The target is a type III secretion protein from Pseudomonas, or possibly one domain of it.

Its sequence: MSEHLGWAQWWARPWRSAHDDWRTLGDPVINALCLIDAPVNCTVEGITPGLPPAPHPTLLKLALASASELDFVLDLLDSICRPQTTTALQEDHYLWCKRIAKALPPQTLLPADDPLQLLRAWVEPPVWQRLRLRFCFARVLELERSHRPYAGDASRLDTLWQAVVWRMTTRASTRLVPAPHAMDN

The site combines a helical stretch, including H4, L5, A8, A12, R13 and R16, with a proline-rich loop running from P49 to P55. Against it we place a helical minibinder of 64 residues.

The starting design: MKLSKEELASIIFALMIVLAEKNGIDDIDPYEIAEMLQKMDEEQLERLAKAYIKLLKEIQKEEQ

The predicted pose of the binder on its target:
């Protein structure tokens, strides 16, 4: 199946891959839609109706990524943009992040900043409204209440996202081929 | 019911994608569908929405 069909399927029903917090503790409309698997996004507050854009290839891969792949990408961004902070990344990823930070000096995240803000700053609002469902509801709520605009260059942000998504697809493809569910058991 | 053109197009797109999935159709180009819907006027979209809703209901009856 084409990745573009997967993008369209996700765009039409983003709640199907929503984080559990949206289903149990979050927006009751999202919870109801997940239960009935509705094909139509009628009157879902917080999601602007619209036709799917043709996504940048980097965004396409990110939108179709697994939950663990999304967490990994955010950990990479956190390490790149907060180089003085301890990280749980494996050594090869940590060293790769140091090389990226040197080559693409990003705006530093402050200690209270969530690296998820970099996703919100990078994508258009209709995409954000659908992507945010992939993350814990309380985390998204805190992020949206704590408005701090990205002060860096938009071109650098785009390049940064291309780099971390490339790393994700390279390592995720390697992990998935040998034993995709053996590590999660 | 007074749905905007954009709302109608979005609903029809979602219906077409869901119906394709239910019928095992995976060789469609979603951007050609989106482009087609974007060019339709509200009256065309309303007629198309009614047709797809009817088709979905027929498929759901067979699944019961």

Every structure and outcome here is computed, by predicting the complex and judging its interface, and none is measured. Each round mutates the incumbent, the best design so far. Mutated residues are always the binder's, and the partners they touch are the target's.

## Round 1: A14N/V18I

On the binder's first helix, A14 rests against target A12, and V18 against target R13. Does A14N/V18I raise predicted binding?

It does, and this variant becomes the incumbent. N14 and I18 keep the same partners. Slightly larger side chains may fill the space better, though we can't credit either mutation alone.

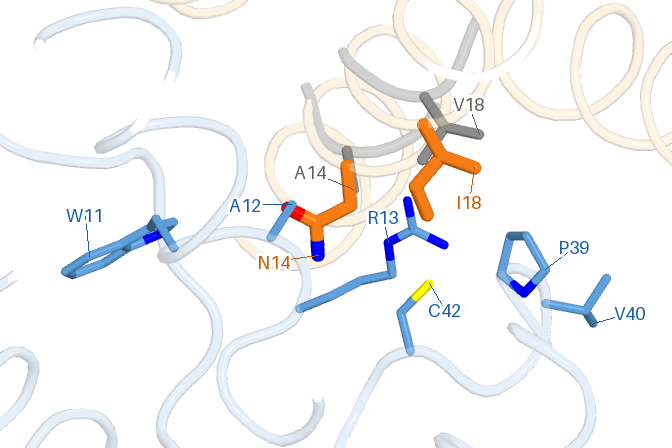
A14N/V18I, with old side chains in gray, new ones in orange, and target residues including A12, R13 and P39 in blue. Each close-up shows one of several predicted models, with close polar atoms joined by dashes; only those that persist from model to model count as bonds in the text.

## Round 2: N14F/D26L

N14 lies against target A12, while D26, in a binder loop, only grazes M1 and L5. Is N14F/D26L worth pursuing?

No, it is predicted to bind far worse, and the binder can't be placed reliably. A phenyl ring may be too bulky beside A12, but we have no trustworthy contacts to check.

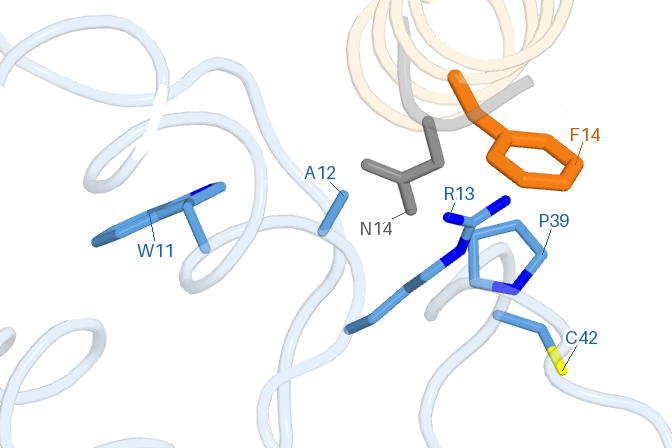
N14F, with target W11, A12, R13, P39 and C42.

## Round 3: N14V/P30A

N14 meets target A12, and P30, on the binder's second helix, meets target A8. Could you say whether N14V/P30A is a favourable change?

The prediction is strongly unfavourable. V14 still reaches A12, but A30 hardly reaches A8. Losing proline's ring may cost both packing and rigidity, and a branched valine may suit the first helix poorly.

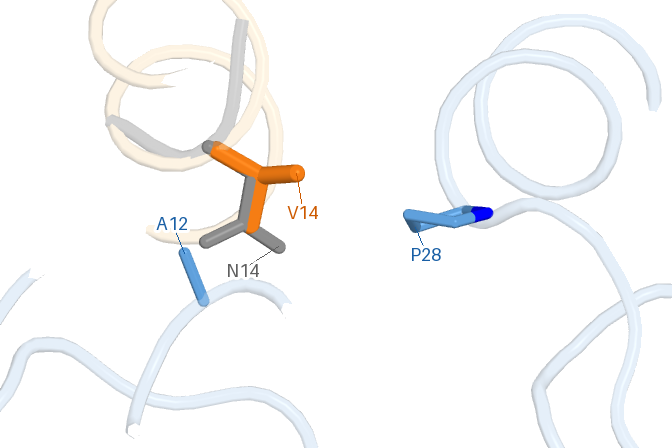
N14V, with target A12 and P28.

## Round 4: L15W/A34H

Binder L15 touches target P39, and A34 sits against L51. Would you say L15W/A34H raises binding?

It doesn't; predicted binding falls sharply, leaving no dependable model of the complex. Both side chains grow, so crowding at either position is plausible.

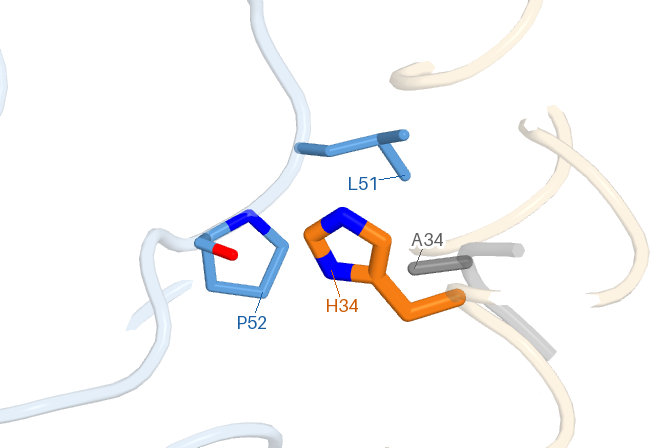
A34H, with target L51 and P52.

## Round 5: E21D/A34Y

Binder E21 forms salt bridges with target R13 and R16, while A34 contacts L51. Is the E21D/A34Y variant worth following up?

No, it is expected to bind much worse, and its placement is uncertain. Aspartate keeps the charge but is a carbon shorter, so it may fall short of the arginines. Tyrosine may also be too large beside L51.

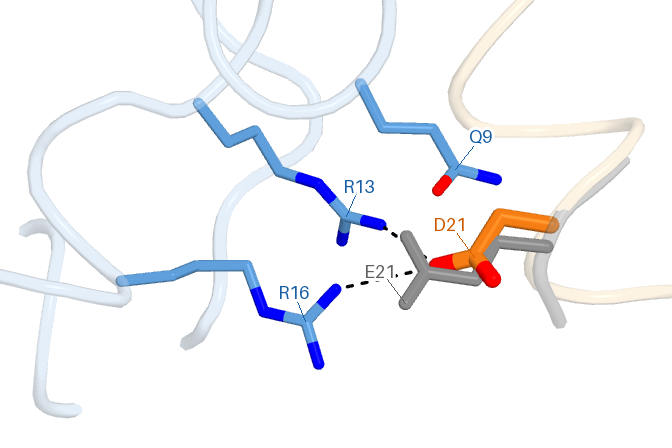
E21D, with target Q9, R13 and R16.

## Round 6: A9L/A34E

From different binder helices, A9 and A34 both touch target L51. Would you call A9L/A34E favourable for binding?

No, it is computed to be very unfavourable, and no convincing arrangement emerges. These alanines probably leave room for the target's leucine. Larger residues could take that room, and glutamate would also put charge against a nonpolar side chain.

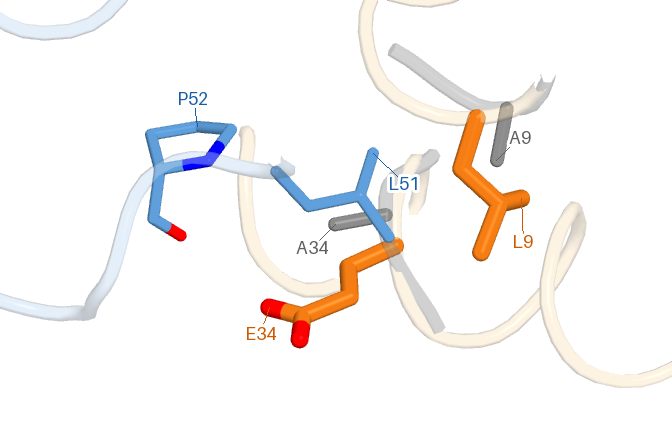
A9L/A34E, overlaid on the earlier design's pose, with target L51 and P52.

## Round 7: E6K/E21H

Binder E6 just brushes target P49, whereas E21 pairs with R13 and R16. Does E6K/E21H strengthen binding?

It doesn't; modelled binding is far weaker, and where the binder sits is unclear. Histidine, usually neutral, is a poor substitute in a salt bridge. That makes E21H the likelier cause, although the charge reversal at position 6 could contribute.

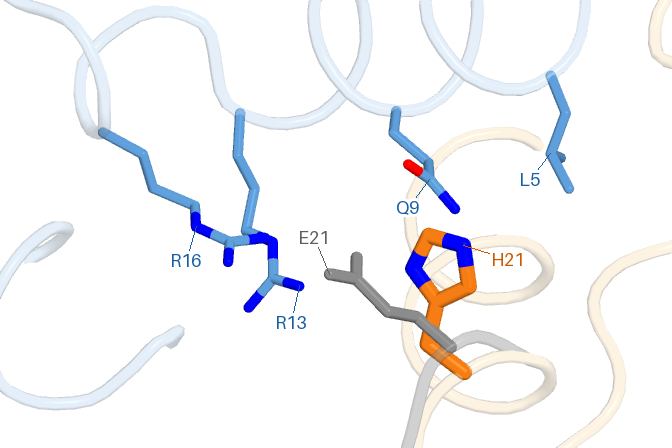
E21H, overlaid on the earlier design's pose, with target L5, Q9, R13 and R16.

## Round 8: P30G/L56F

P30 leans on target A8, while L56, on the binder's third helix, makes no consistent contact with the target. Should we pursue P30G/L56F?

No, it is predicted to bind far worse, with no reliable docking. Flexible glycine may loosen the start of the second helix, and phenylalanine could disturb the binder's own fold.

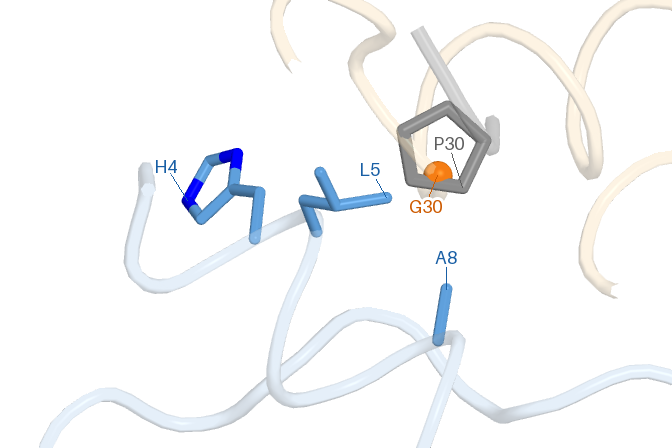
P30G, with target H4, L5 and A8.

## Round 9: I28M/Y31L

The binder's loop residue I28 touches target L5. Y31 hydrogen-bonds to target H4 and lies against H4, A54 and P55. Is I28M/Y31L a favourable change?

No, the prediction is unfavourable. M28 keeps L5, and L31 keeps tyrosine's neighbours without the hydrogen bond. That loss need not be the cause: leucine's shape may fit less well here, or methionine may hold the binder's loop less firmly than isoleucine.

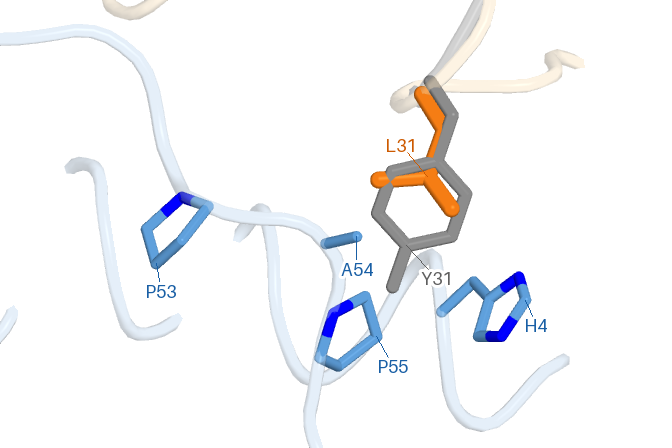
Y31L, with target H4, P53, A54 and P55.

## Round 10: I18F/I28Y

Binder I18 rests on target R13, and I28 on L5. Will I18F/I28Y raise binding?

It won't; computed binding drops steeply, and the complex is too uncertain to read contacts from. One or both aromatic rings may overfill a space that suits isoleucine.

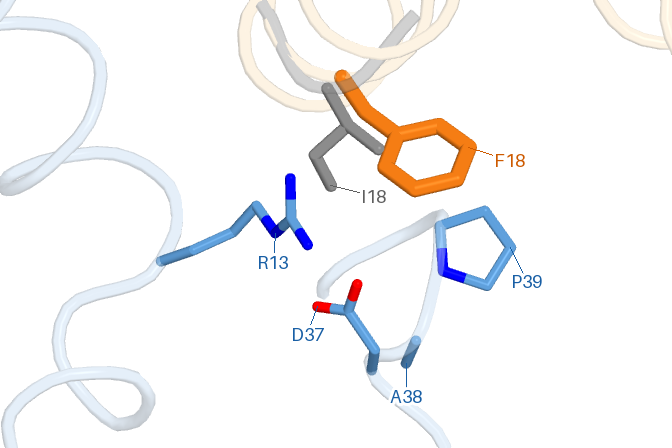
I18F, with target R13, D37, A38 and P39.

## Round 11: N14L/I25L

N14 contacts target A12, and I25, in the binder's loop, skims L5. Is N14L/I25L worth keeping?

No, it is expected to bind much worse. L25 still only skims L5, while L14 reaches target A12, R13 and P28. Binder F13 gains A12 and Y31 gains P53, but binder I17 loses A8 and A12. Leucine at position 14 may wedge I17 away from the target helix, so new contacts need not mean a better fit.

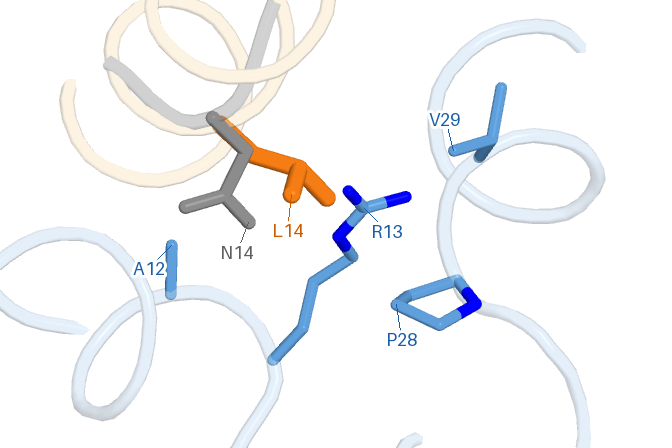
N14L, with target A12, R13, P28 and V29.

## Round 12: E6L/D26Y

Binder E6 makes only glancing contact with target P49, as D26 does with M1 and L5. Could you say whether E6L/D26Y favours binding?

It is predicted to be highly unfavourable. L6 now meets L51, Y26 meets L5, and the binder shifts. Its I11 picks up target N41, and N14 touches P39 and hydrogen-bonds to the V40 backbone, while I17 again loses A12. The new hydrophobic contacts may draw the binder out of a better position.

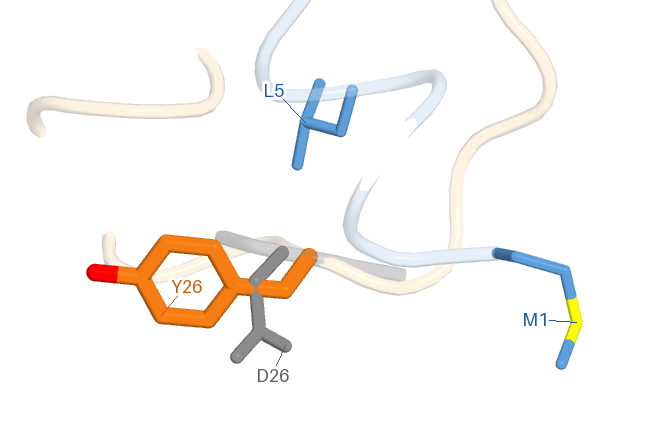
D26Y, with target M1 and L5.

## Round 13: E7P/E21V

Binder E7 lies against target P49, and E21 bridges to R13 and R16. Does E7P/E21V improve binding?

It doesn't; predicted binding is far lower, with no credible placement. Valine cannot form salt bridges, and proline may distort the first helix. Every replacement of E21 has fared badly, though always alongside another mutation.

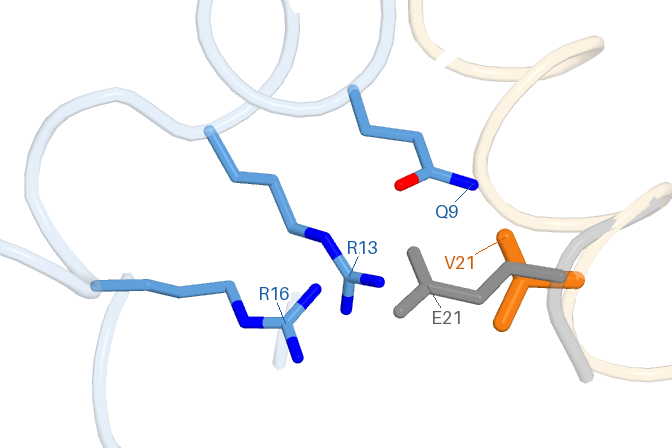
E21V, overlaid on the earlier design's pose, with target Q9, R13 and R16.

## Round 14: K22E/Y31M

Binder K22 has no lasting contact with the target. Y31 hydrogen-bonds to target H4 and touches H4, A54 and P55. Is K22E/Y31M worth pursuing?

Yes, it is predicted to bind better, and it becomes the incumbent. E22 forms a salt bridge with R13, M31 settles against H4, P52 and A54, and binder P30 gains L5. Swapping a positive charge for a negative one near an arginine plausibly helps, and methionine may adapt to this patch better than leucine does in round 9. We can't separate these effects, but the design can evidently do without tyrosine's hydrogen bond.

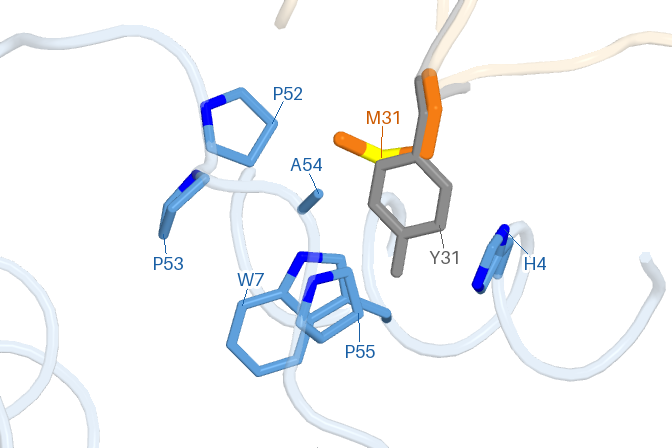
Y31M, with target H4, W7 and P52 through P55.

## Round 15: I11Q/Q38D

In the new incumbent, I11 touches target L35, and Q38 touches L51. Would you judge I11Q/Q38D favourable?

No, it is modelled as unfavourable, so the incumbent stays. D38 keeps L51, but Q11 leaves L35 for N41, hydrogen-bonding to its backbone. The binder shifts: its S10 and N14 hydrogen-bond to the target's V40 backbone, and N14 also to N41. Meanwhile I17 loses A12, and E22 loses its salt bridge with R13. The new hydrogen bonds apparently fail to repay the lost packing and charge pairing.

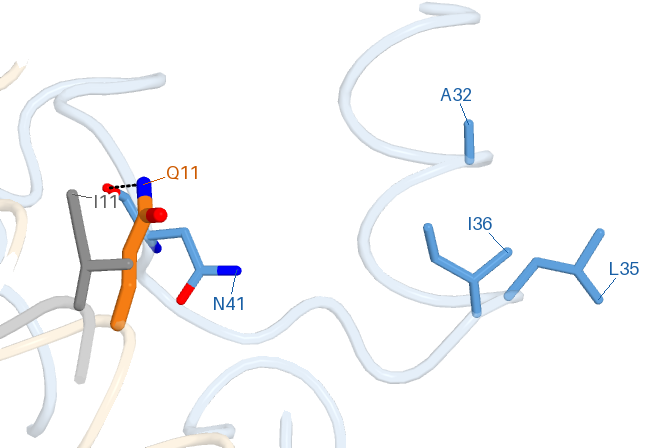
I11Q, with target A32, L35, I36 and N41.

## What does this target want?

The best design overall comes from round 14. It carries A14N/V18I/K22E/Y31M and is predicted to bind better than the start, with a confidently modelled interface.

Its sequence: MKLSKEELASIIFNLMIILAEENGIDDIDPMEIAEMLQKMDEEQLERLAKAYIKLLKEIQKEEQ

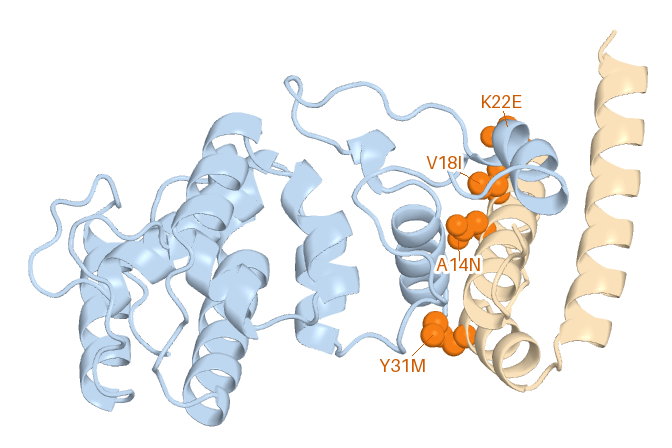
The final complex, with the target in pale blue, the binder in pale orange and the A14N/V18I/K22E/Y31M side chains as orange spheres.

Along the target's helical stretch, the predictions favour glutamate at binder position 21, facing R13 and R16, and at 22, facing R13. They favour medium-sized nonpolar residues nearby: I17 against A8, Q9 and A12, I18 against R13, and I28 against L5. Rigid P30 covers H4, L5 and A8, while flexible M31 spans H4, P52 and A54.

At the target's loop, the favoured binder surrounds L51 with A9, F13, L37 and Q38, and keeps position 34 small. Its E7 lies against P49 and S10 hydrogen-bonds to the G50 backbone, while I11 covers L35 elsewhere in the site. S10, F13, I17 and L37 are never mutated, so their importance is inferred from contacts alone.

Because the mutations come in pairs, each warning is tentative. The predictions argue against larger residues at binder positions 9 and 34, hydrophobic residues bigger than alanine at 14, aromatic rings at 18 and 28, and replacing E21 or P30. They also disfavour designs that gain contacts elsewhere while pulling I17 away from target A12.